The target is a type II toxin-antitoxin system RelE/ParE family toxin from Cloacibacillus.

Target sequence: MGSFEVRFLEAALSDLEEITIYIATENKEAVKELHALIITRAKELSTLPYRGPKVPDEKISAMGFRYLSIGKYLIFYKTEKDTVFIHRILDGRRDYPWLF

Starting nanobody, numbered sequentially rather than by an antibody scheme: QWQLVESGGGLVQAGGSLRLSCTASGFTISINGMGWYRQTAGNEREWVAFIKTDGTIRYADSVKGRFTISRDNAKNTVYLQMNSLKPEDTAVYYCAAYDRRDLAAVHWGQGTPVTVSS

In silico complex, binder last:
């Protein structure tokens, strides 16, 4: 019944910066809403680290990656010991297996 | 608390150059993403240039090759060097900071107007 620590890796923070560049040109409130959703969904992993489905690609799935969906974005994460590592936050329409 | 102050805007002839400055107070620019945006009346803000926390630089297609973003960590200042200016570059230019500590926040300066005459 332990709680997991949730950490954003540098690549995920860089992905989020990239997303912010484009959303901020449209609406400041949309940036706030997306960021809040990402934080909320990531925090849910502290108690339910395996709730996300396995990534469909067999090689990536075998590495232990799972994902959460938020709109068109996928949050890719991996749980090691008592920590959930947020690895990437990518547009789900991209060919993301080449980005791992 | 977090403040961004832009300067260096003004009136310039087409083909000319301007250098905008954005000085930060209340935080350190070296650990946050920093960017420049611009806005004309009645339109949404347009992204111009961004320097990511890891040092990666991005430019909008409309300014690529003409504008250069840089930062001076010792002065806590971000710059936008604008060369080969066109009338279409006329806008209010805003500095922005992406707050890594609060993933929900982007902080904006008050803007500096740039007018490019033909």
């Amino acid at each position: 019944m332990g709680s997991f620590e949730v950490r954003f890796l540098e690549a995920a923070l860089s992905d989020l910066e990239e997303i912010t560049i484009y959303i901020a040109t449209e609406n400041k409130e949309a940036v706030k809403e997306l960021h809040a959703l990402i934080i909320t969904r990531a925090k849910e992993l502290s108690t339910l680290p395996y709730r996300g489905p396995k990534v469909p690609d067999e090689k990536i799935s075998a590495m232990g990656f799972r994902y959460l969906s938020i709109g068109k974005y996928l949050i890719f994460y991996k749980t090691e010991k008592d920590t959930v590592f947020i690895h990437r936050i990518l547009d789900g329409r991209r060919d993301y297996p080449w980005l791992f | 608390q977090w403040q961004l102050v832009e300067s260096g805007g003004g009136l310039v002839q087409a083909g000319g150059s301007l250098r905008l400055s954005c000085t930060a107070s209340g935080f350190t620019i070296s650990i946050n993403g920093m960017g420049w945006y611009r806005q004309t009346a009645g339109n949404e803000r347009e992204w111009v240039a961004f320097i990511k926390t890891d040092g990666t630089i991005r430019y909008a297609d409309s300014v690529k090759g003409r504008f250069t973003i840089s930062r001076d960590n010792a002065k806590n200042t971000v710059y936008l060097q604008m060369n080969s200016l066109k009338p279409e570059d006329t806008a209010v230019y805003y500095c922005a900071a992406y707050d890594r500590r609060d993933l929900a926040a982007v902080h904006w300066g008050q803007g500096t107007p740039v007018t490019v005459s033909s």

All structures and binding outcomes here are computed, not measured.

## Mutant 1: G33→D

The nanobody's G33, in CDR1, hydrogen bonds through its backbone to target E17. Versus the parent sequence (the best design so far), G33→D is predicted to be the weaker binder. It has no reliable pose, but a carboxylate here could crowd and repel E17.

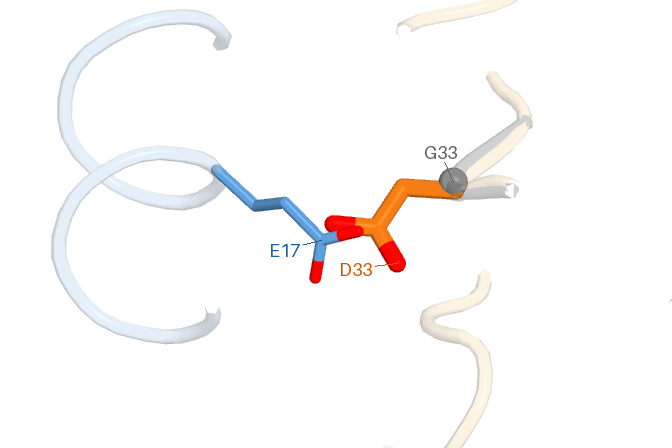
G33→D overlaid on the parent pose near target E17, with the old side chain gray, the new one orange and target residues blue. Only one of the repeated predictions is pictured each time, with dashes for its possible hydrogen bonds; the text counts only contacts that most of the models share.

## Mutant 2: F50→M

F50 in CDR2 rests against target E17 and I21. Computationally, the binder carrying F50→M compares unfavorably with the parent sequence. Its placement is uncertain, though flexible methionine may cover this helix less well than a flat ring.

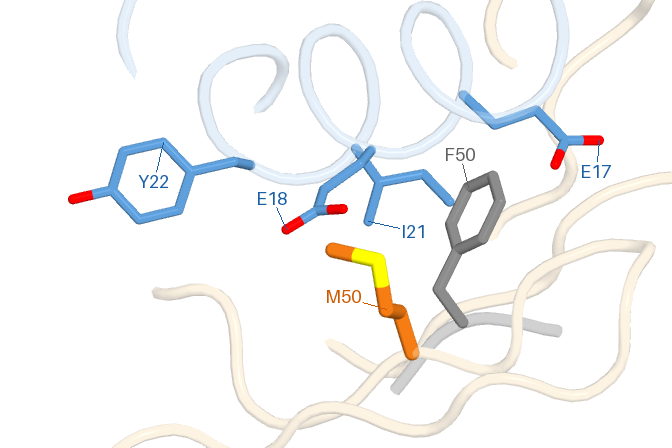
F50→M with target E17, E18, I21 and Y22.

## Mutant 3: F50→W + R58→K + Y98→N + A104→D

Besides F50, this changes CDR2's R58, salt-bridged to target E18, and two CDR3 residues. Y98 lies against target L16, E17, T20 and H35, while the A104 backbone hydrogen bonds to H35. In silico, affinity declines relative to the parent sequence. With four mutations and no dependable structure, the cause stays open.

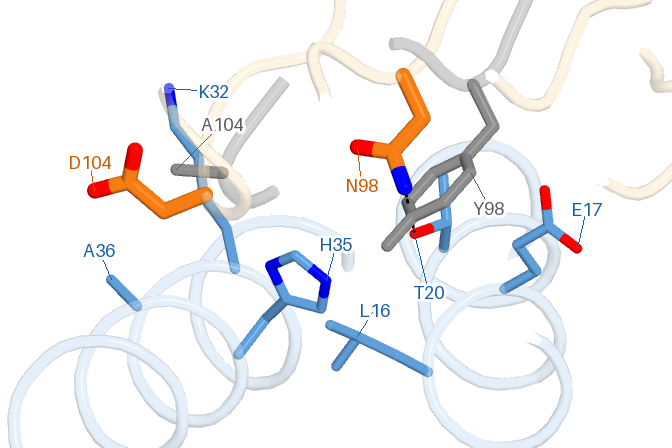
Y98→N + A104→D near target T20, K32 and H35.

## Mutant 4: F50→L + Y98→A

Both rings that touch target E17 give way to smaller aliphatic groups. Introducing F50→L + Y98→A is expected to lower binding. No clear pose emerges; lost packing is plausible, but either mutation could be responsible.

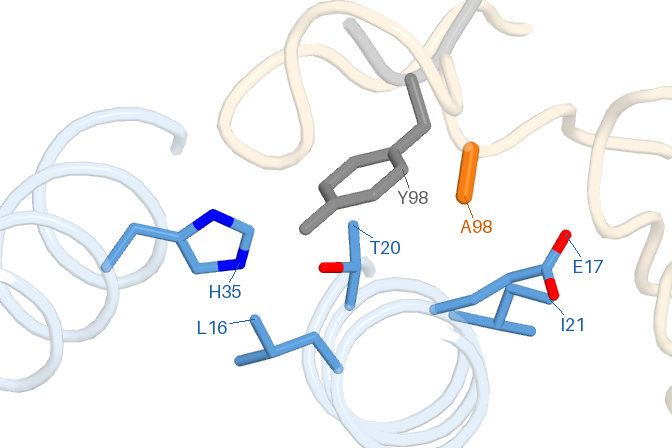
Y98→A near target E17, T20 and H35.

## Mutant 5: R58→Y

Tyrosine replaces the arginine paired with target E18. For R58→Y, the predicted strength of binding shrinks. The geometry is unresolved, but the rigid ring may give up the salt bridge without supplying a useful substitute.

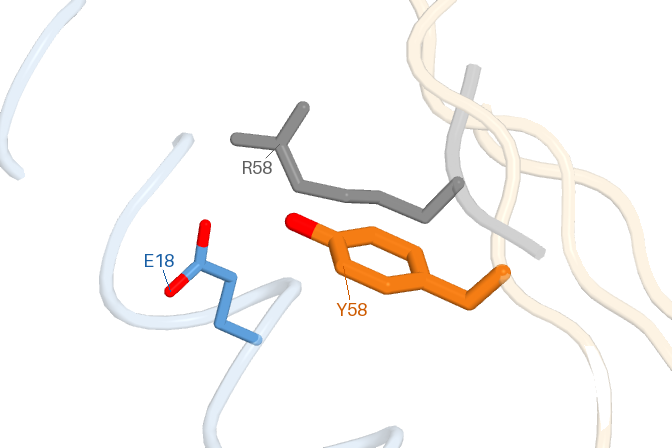
R58→Y beside target E18.

## Mutant 6: Y98→S

Here Y98 changes alone, losing the ring that reaches target L16, E17, T20 and H35. Versus the parent sequence, Y98→S is predicted to be the weaker binder. It cannot be placed reliably, though serine likely offers too little nonpolar surface.

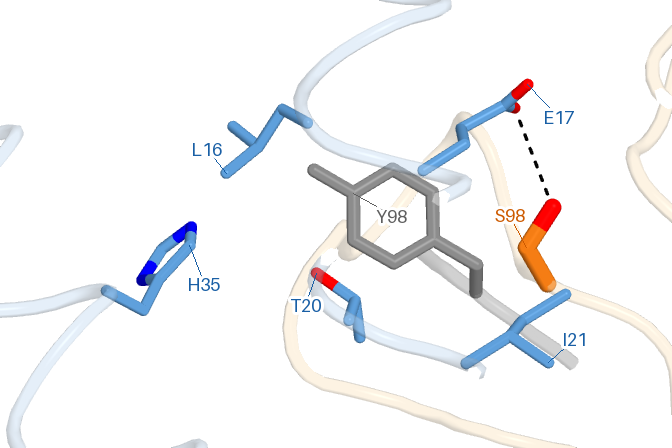
Y98→S near target L16, E17, T20 and H35.

## Mutant 7: A104→Q

A104, whose backbone bonds to target H35, gets a longer, polar side chain. Computationally, A104→Q binds comparably to the parent sequence. Q104 keeps that bond, which needs no particular side chain, and also leans on H35. Binder D54 gains a hydrogen bond to target S14, while binder W108 leaves target K28. These changes may cancel, and the mutation is not kept.

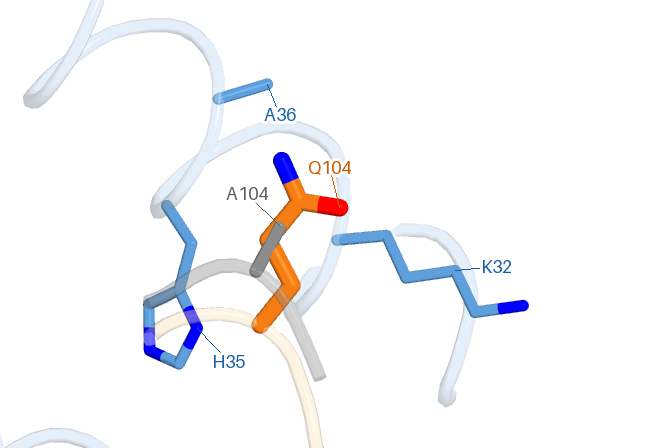
A104→Q with target K32, H35 and A36.

## Mutant 8: I29→V + K52→L + T53→S + A104→G

In CDR2, K52 hydrogen bonds to target S14 and pairs with E18, and T53 bonds to target E17 through backbone and side chain. A104 meets target H35, while CDR1's I29 has no consistent contact. In silico, affinity falls below that of the parent sequence. Without a trustworthy pose, the contacts cannot explain why.

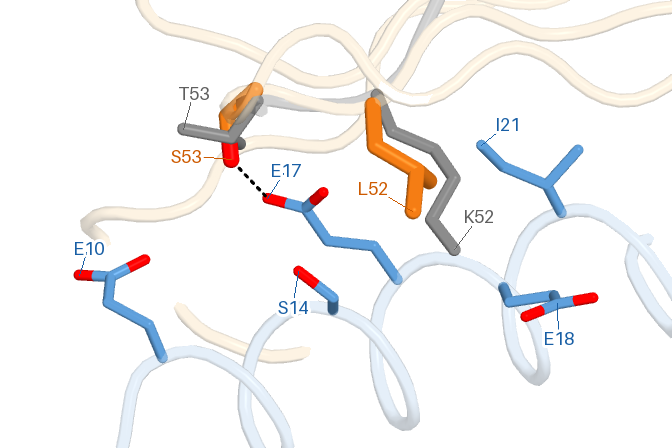
K52→L + T53→S near target S14, E17 and E18.

## Mutant 9: K52→R + T53→V + D54→Y + L103→F

K52 and T53 engage target S14, E17 and E18, and neighboring D54 grazes S14. L103 in CDR3 nestles against target F8, L16 and I39, with a backbone bond to H35. Introducing all four is predicted to lower binding. The pose is uncertain, so the lost hydroxyl at 53 and the added bulk are only candidate causes.

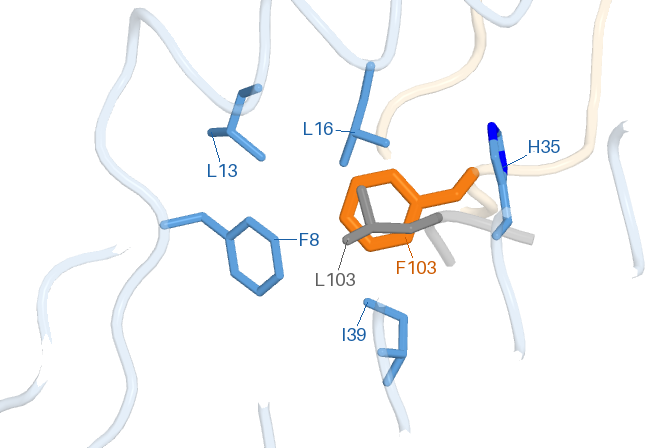
L103→F near target F8, L16, H35 and I39.

## Mutant 10: Y98→V

The tyrosine spanning target L16, E17, T20 and H35 becomes a compact, branched residue. For Y98→V, the predicted strength of binding grows greatly, making this the new parent sequence.

V98 touches only target E17 and T20. Elsewhere, binder R45 reaches target T25, D54 bonds to target S14, and L103 meets target L13. Binder R100 loses its salt bridge to target E10, and L103 and A104 lose their backbone bonds to target H35. Valine may let the nanobody settle better against the helix while keeping nonpolar packing that serine cannot supply.

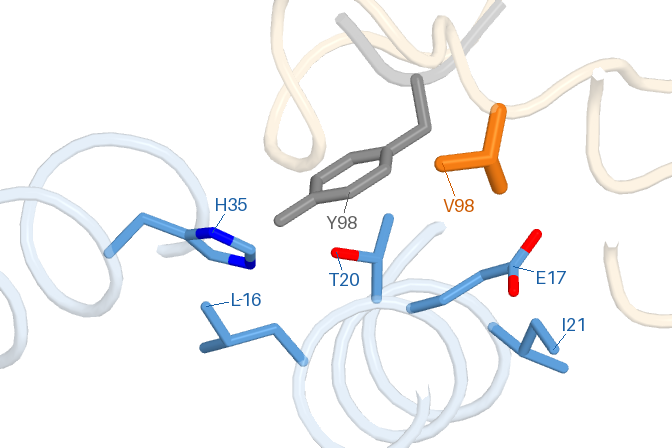
Y98→V near target E17, T20 and H35.

## Mutant 11: A105→Y

A105 in CDR3 has no stable target contact. Versus the parent sequence, A105→Y is expected to be an equally good binder. The tyrosine finds no steady partner either, which likely explains the tie, and binder K52 stops packing against target E17. The parent sequence stands.

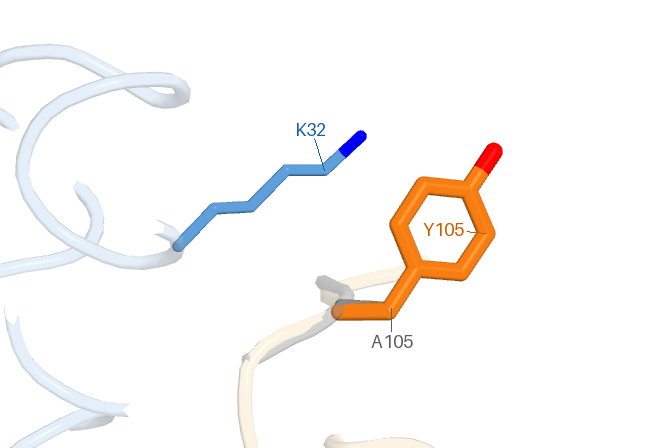
A105→Y with target K32.

## Mutant 12: R58→N + A105→Y

The same change at noncontacting A105 accompanies replacement of the arginine bridged to target E18. Computationally, this binder compares favorably with the parent sequence, and both mutations carry forward.

N58 hydrogen bonds to target Y22 instead. V98 adds contact with target I21, while K52 loses packing against target S14 and E17. Since A105→Y alone is neutral, R58→N is the likelier contributor, though the two could cooperate. A short amide may fit beside Y22 where tyrosine's ring cannot.

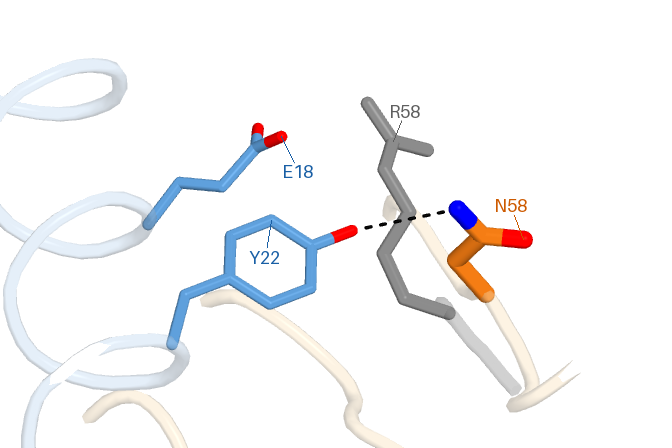
R58→N with target E18 and Y22.

## Mutant 13: K52→L + D54→N

K52 and D54 both hydrogen bond to target S14, and K52 also forms a salt bridge with target E18. In silico, affinity is on par with the parent sequence, which is retained. L52 lies against target E17 and E18, and N54 preserves the S14 bond. Packing along the glutamates' methylene groups may offset the lost charge pair.

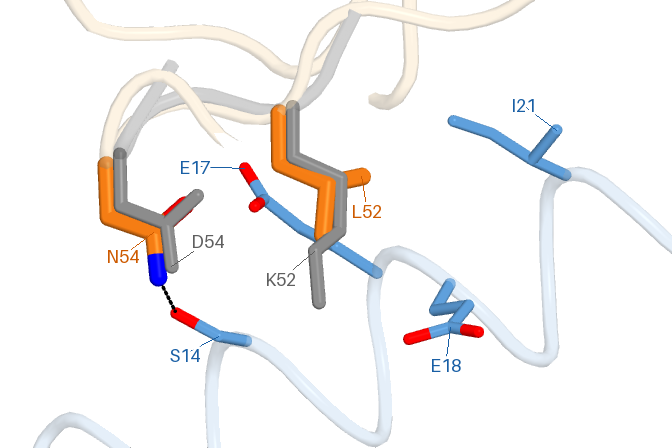
K52→L + D54→N near target S14, E17 and E18.

## Mutant 14: K52→R + D54→L + V98→L + A104→Y

K52 and D54 hold the target's S14/E18 patch, V98 sits on target E17, T20 and I21, and A104 touches target K32 and H35. Introducing these four is expected to lower binding sharply.

R52 bonds to target S14 and pairs with E17, L54 touches target E10, and Y104 extends to target I39. However, L98 keeps only target T20, G33 loses its bond to target E17, and F50 loses target E18 and Y22. The bulkier set seems to gain peripheral contacts at the center's expense, though no single mutation can be blamed.

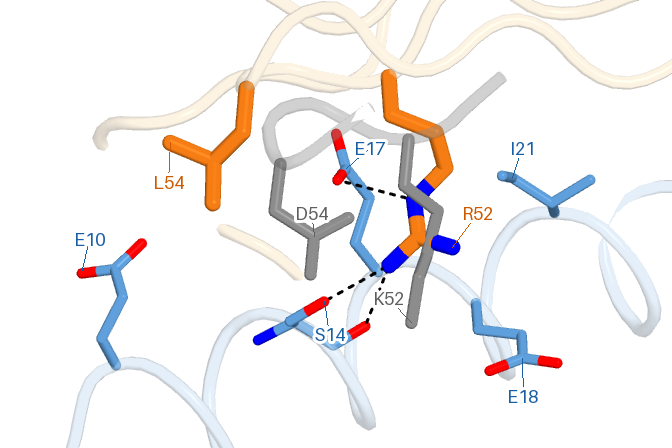
K52→R + D54→L near target E10, S14, E17 and E18.

## Mutant 15: V98→N

An amide of similar size replaces the valine on target E17, T20 and I21. For V98→N, modelled binding strength shrinks drastically. No convincing pose results, but together with serine this suggests the site tolerates polar groups poorly.

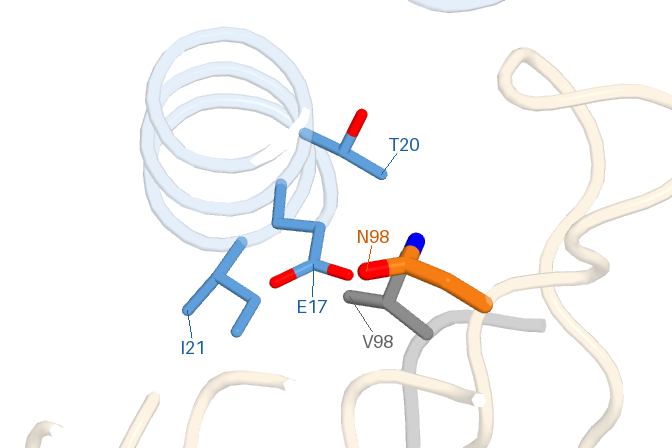
V98→N with target E17, T20 and I21.

## Mutant 16: F50→R

F50 now covers target E18, I21 and Y22. Versus the parent sequence, F50→R is predicted to be a far weaker binder. Its binding mode is unclear. Despite the nearby glutamates, a charged group presumably makes a poor cover for I21 and Y22.

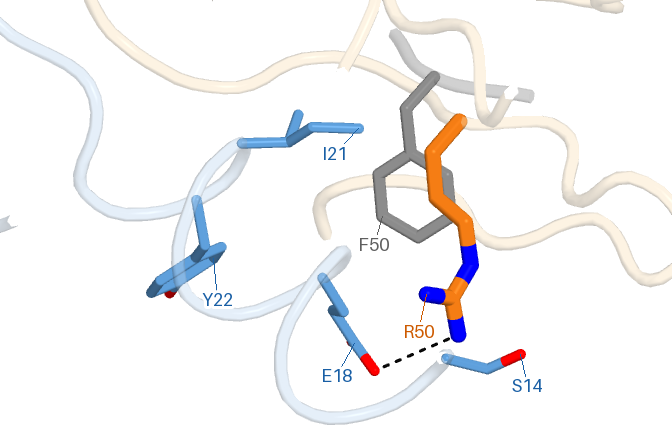
F50→R near target E18, I21 and Y22.

## Mutant 17: K52→L + T53→S

K52 engages target S14 and E18, and T53 bonds to target E17. Computationally, the double mutant binds much like the parent sequence and is not adopted. L52 rests on target E17 and E18, while S53 preserves the backbone and side-chain bonds to E17. The hydroxyl apparently matters more than threonine's methyl.

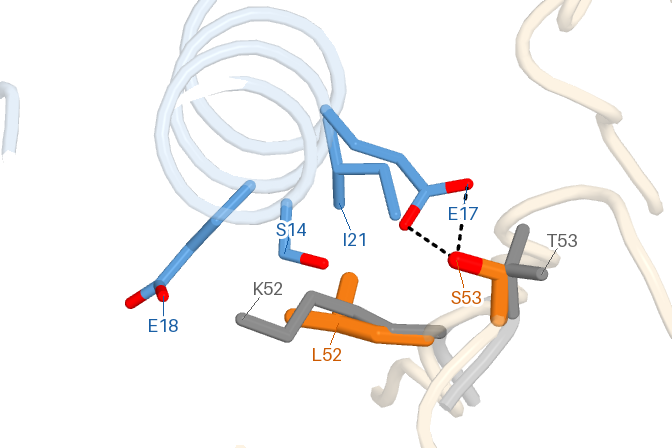
K52→L + T53→S with target S14, E17, E18 and I21.

## Mutant 18: F50→W

The ring over target E18, I21 and Y22 becomes a larger aromatic. In silico, affinity declines steeply relative to the parent sequence. W50 keeps I21 and hydrogen bonds to target E17, but binder G33 loses its own E17 bond and binder N58 lets go of target Y22. The indole probably pushes its neighbors out of position.

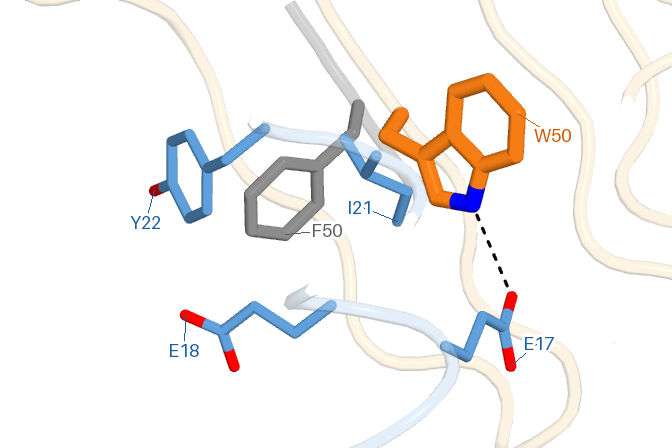
F50→W with target E17, E18, I21 and Y22.

## Mutant 19: I31→D + K52→L + T53→S + D54→N

I31 in CDR1 has no lasting contact, while the three CDR2 residues engage target S14, E17 and E18. For this mutant, the predicted strength of binding grows, and all four mutations are kept.

L52 lies against target E17 and E18, and S53 maintains the E17 bonds. D31 only brushes target E17, and N54 makes marginal contact with target S14. The CDR2 mutations are neutral in the pairs tested, so the gain could come from I31→D or from the combination. The contacts do not explain it.

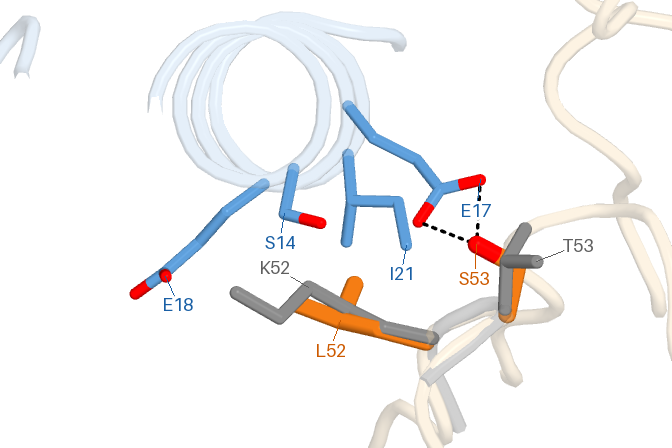
K52→L + T53→S beside target S14, E17, E18 and I21.

## What the predictions favor

The best design is mutant 19, carrying I31→D + K52→L + T53→S + D54→N + R58→N + Y98→V + A105→Y. It is predicted to bind far better than the start, with a confidently modelled interface.

Final sequence: QWQLVESGGGLVQAGGSLRLSCTASGFTISDNGMGWYRQTAGNEREWVAFILSNGTINYADSVKGRFTISRDNAKNTVYLQMNSLKPEDTAVYYCAAVDRRDLAYVHWGQGTPVTVSS

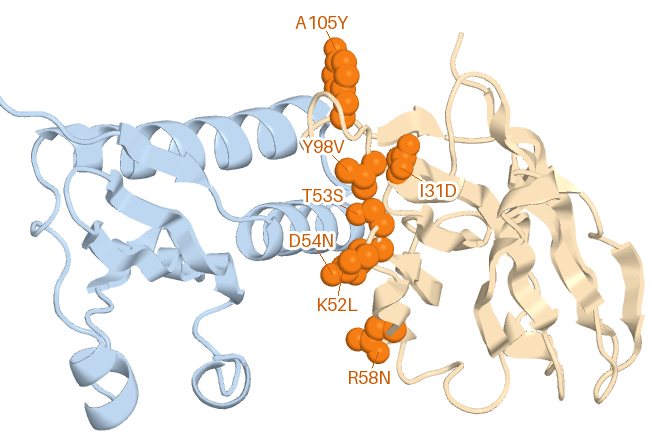
The final complex, with the target pale blue, the binder pale orange and side chains that differ from the start as orange spheres.

The predictions favor a close fit to the target helix bearing E17, E18, T20, I21 and Y22. Binder position 98 does best with compact, nonpolar valine, and position 50 with phenylalanine. Target E17 is held by the backbones of binder residues 33 and 53 and a hydroxyl at 53. Asparagine at binder position 58 suits target Y22, while 52 accepts lysine or leucine, so the starting salt bridges appear dispensable.

Around this center, framework Y37, R45, W47 and W108 cover target I21, Y22, A24 and T25. In CDR3, L103 meets target L13, L16 and T20, and A104 meets target K32 and H35.

The predictions disfavor aspartate at binder position 33, tyrosine at 58, small polar residues or a large ring at 98, and methionine, arginine or tryptophan at 50. Extra bulk that adds outer contacts while disturbing the central fit looks like a poor trade.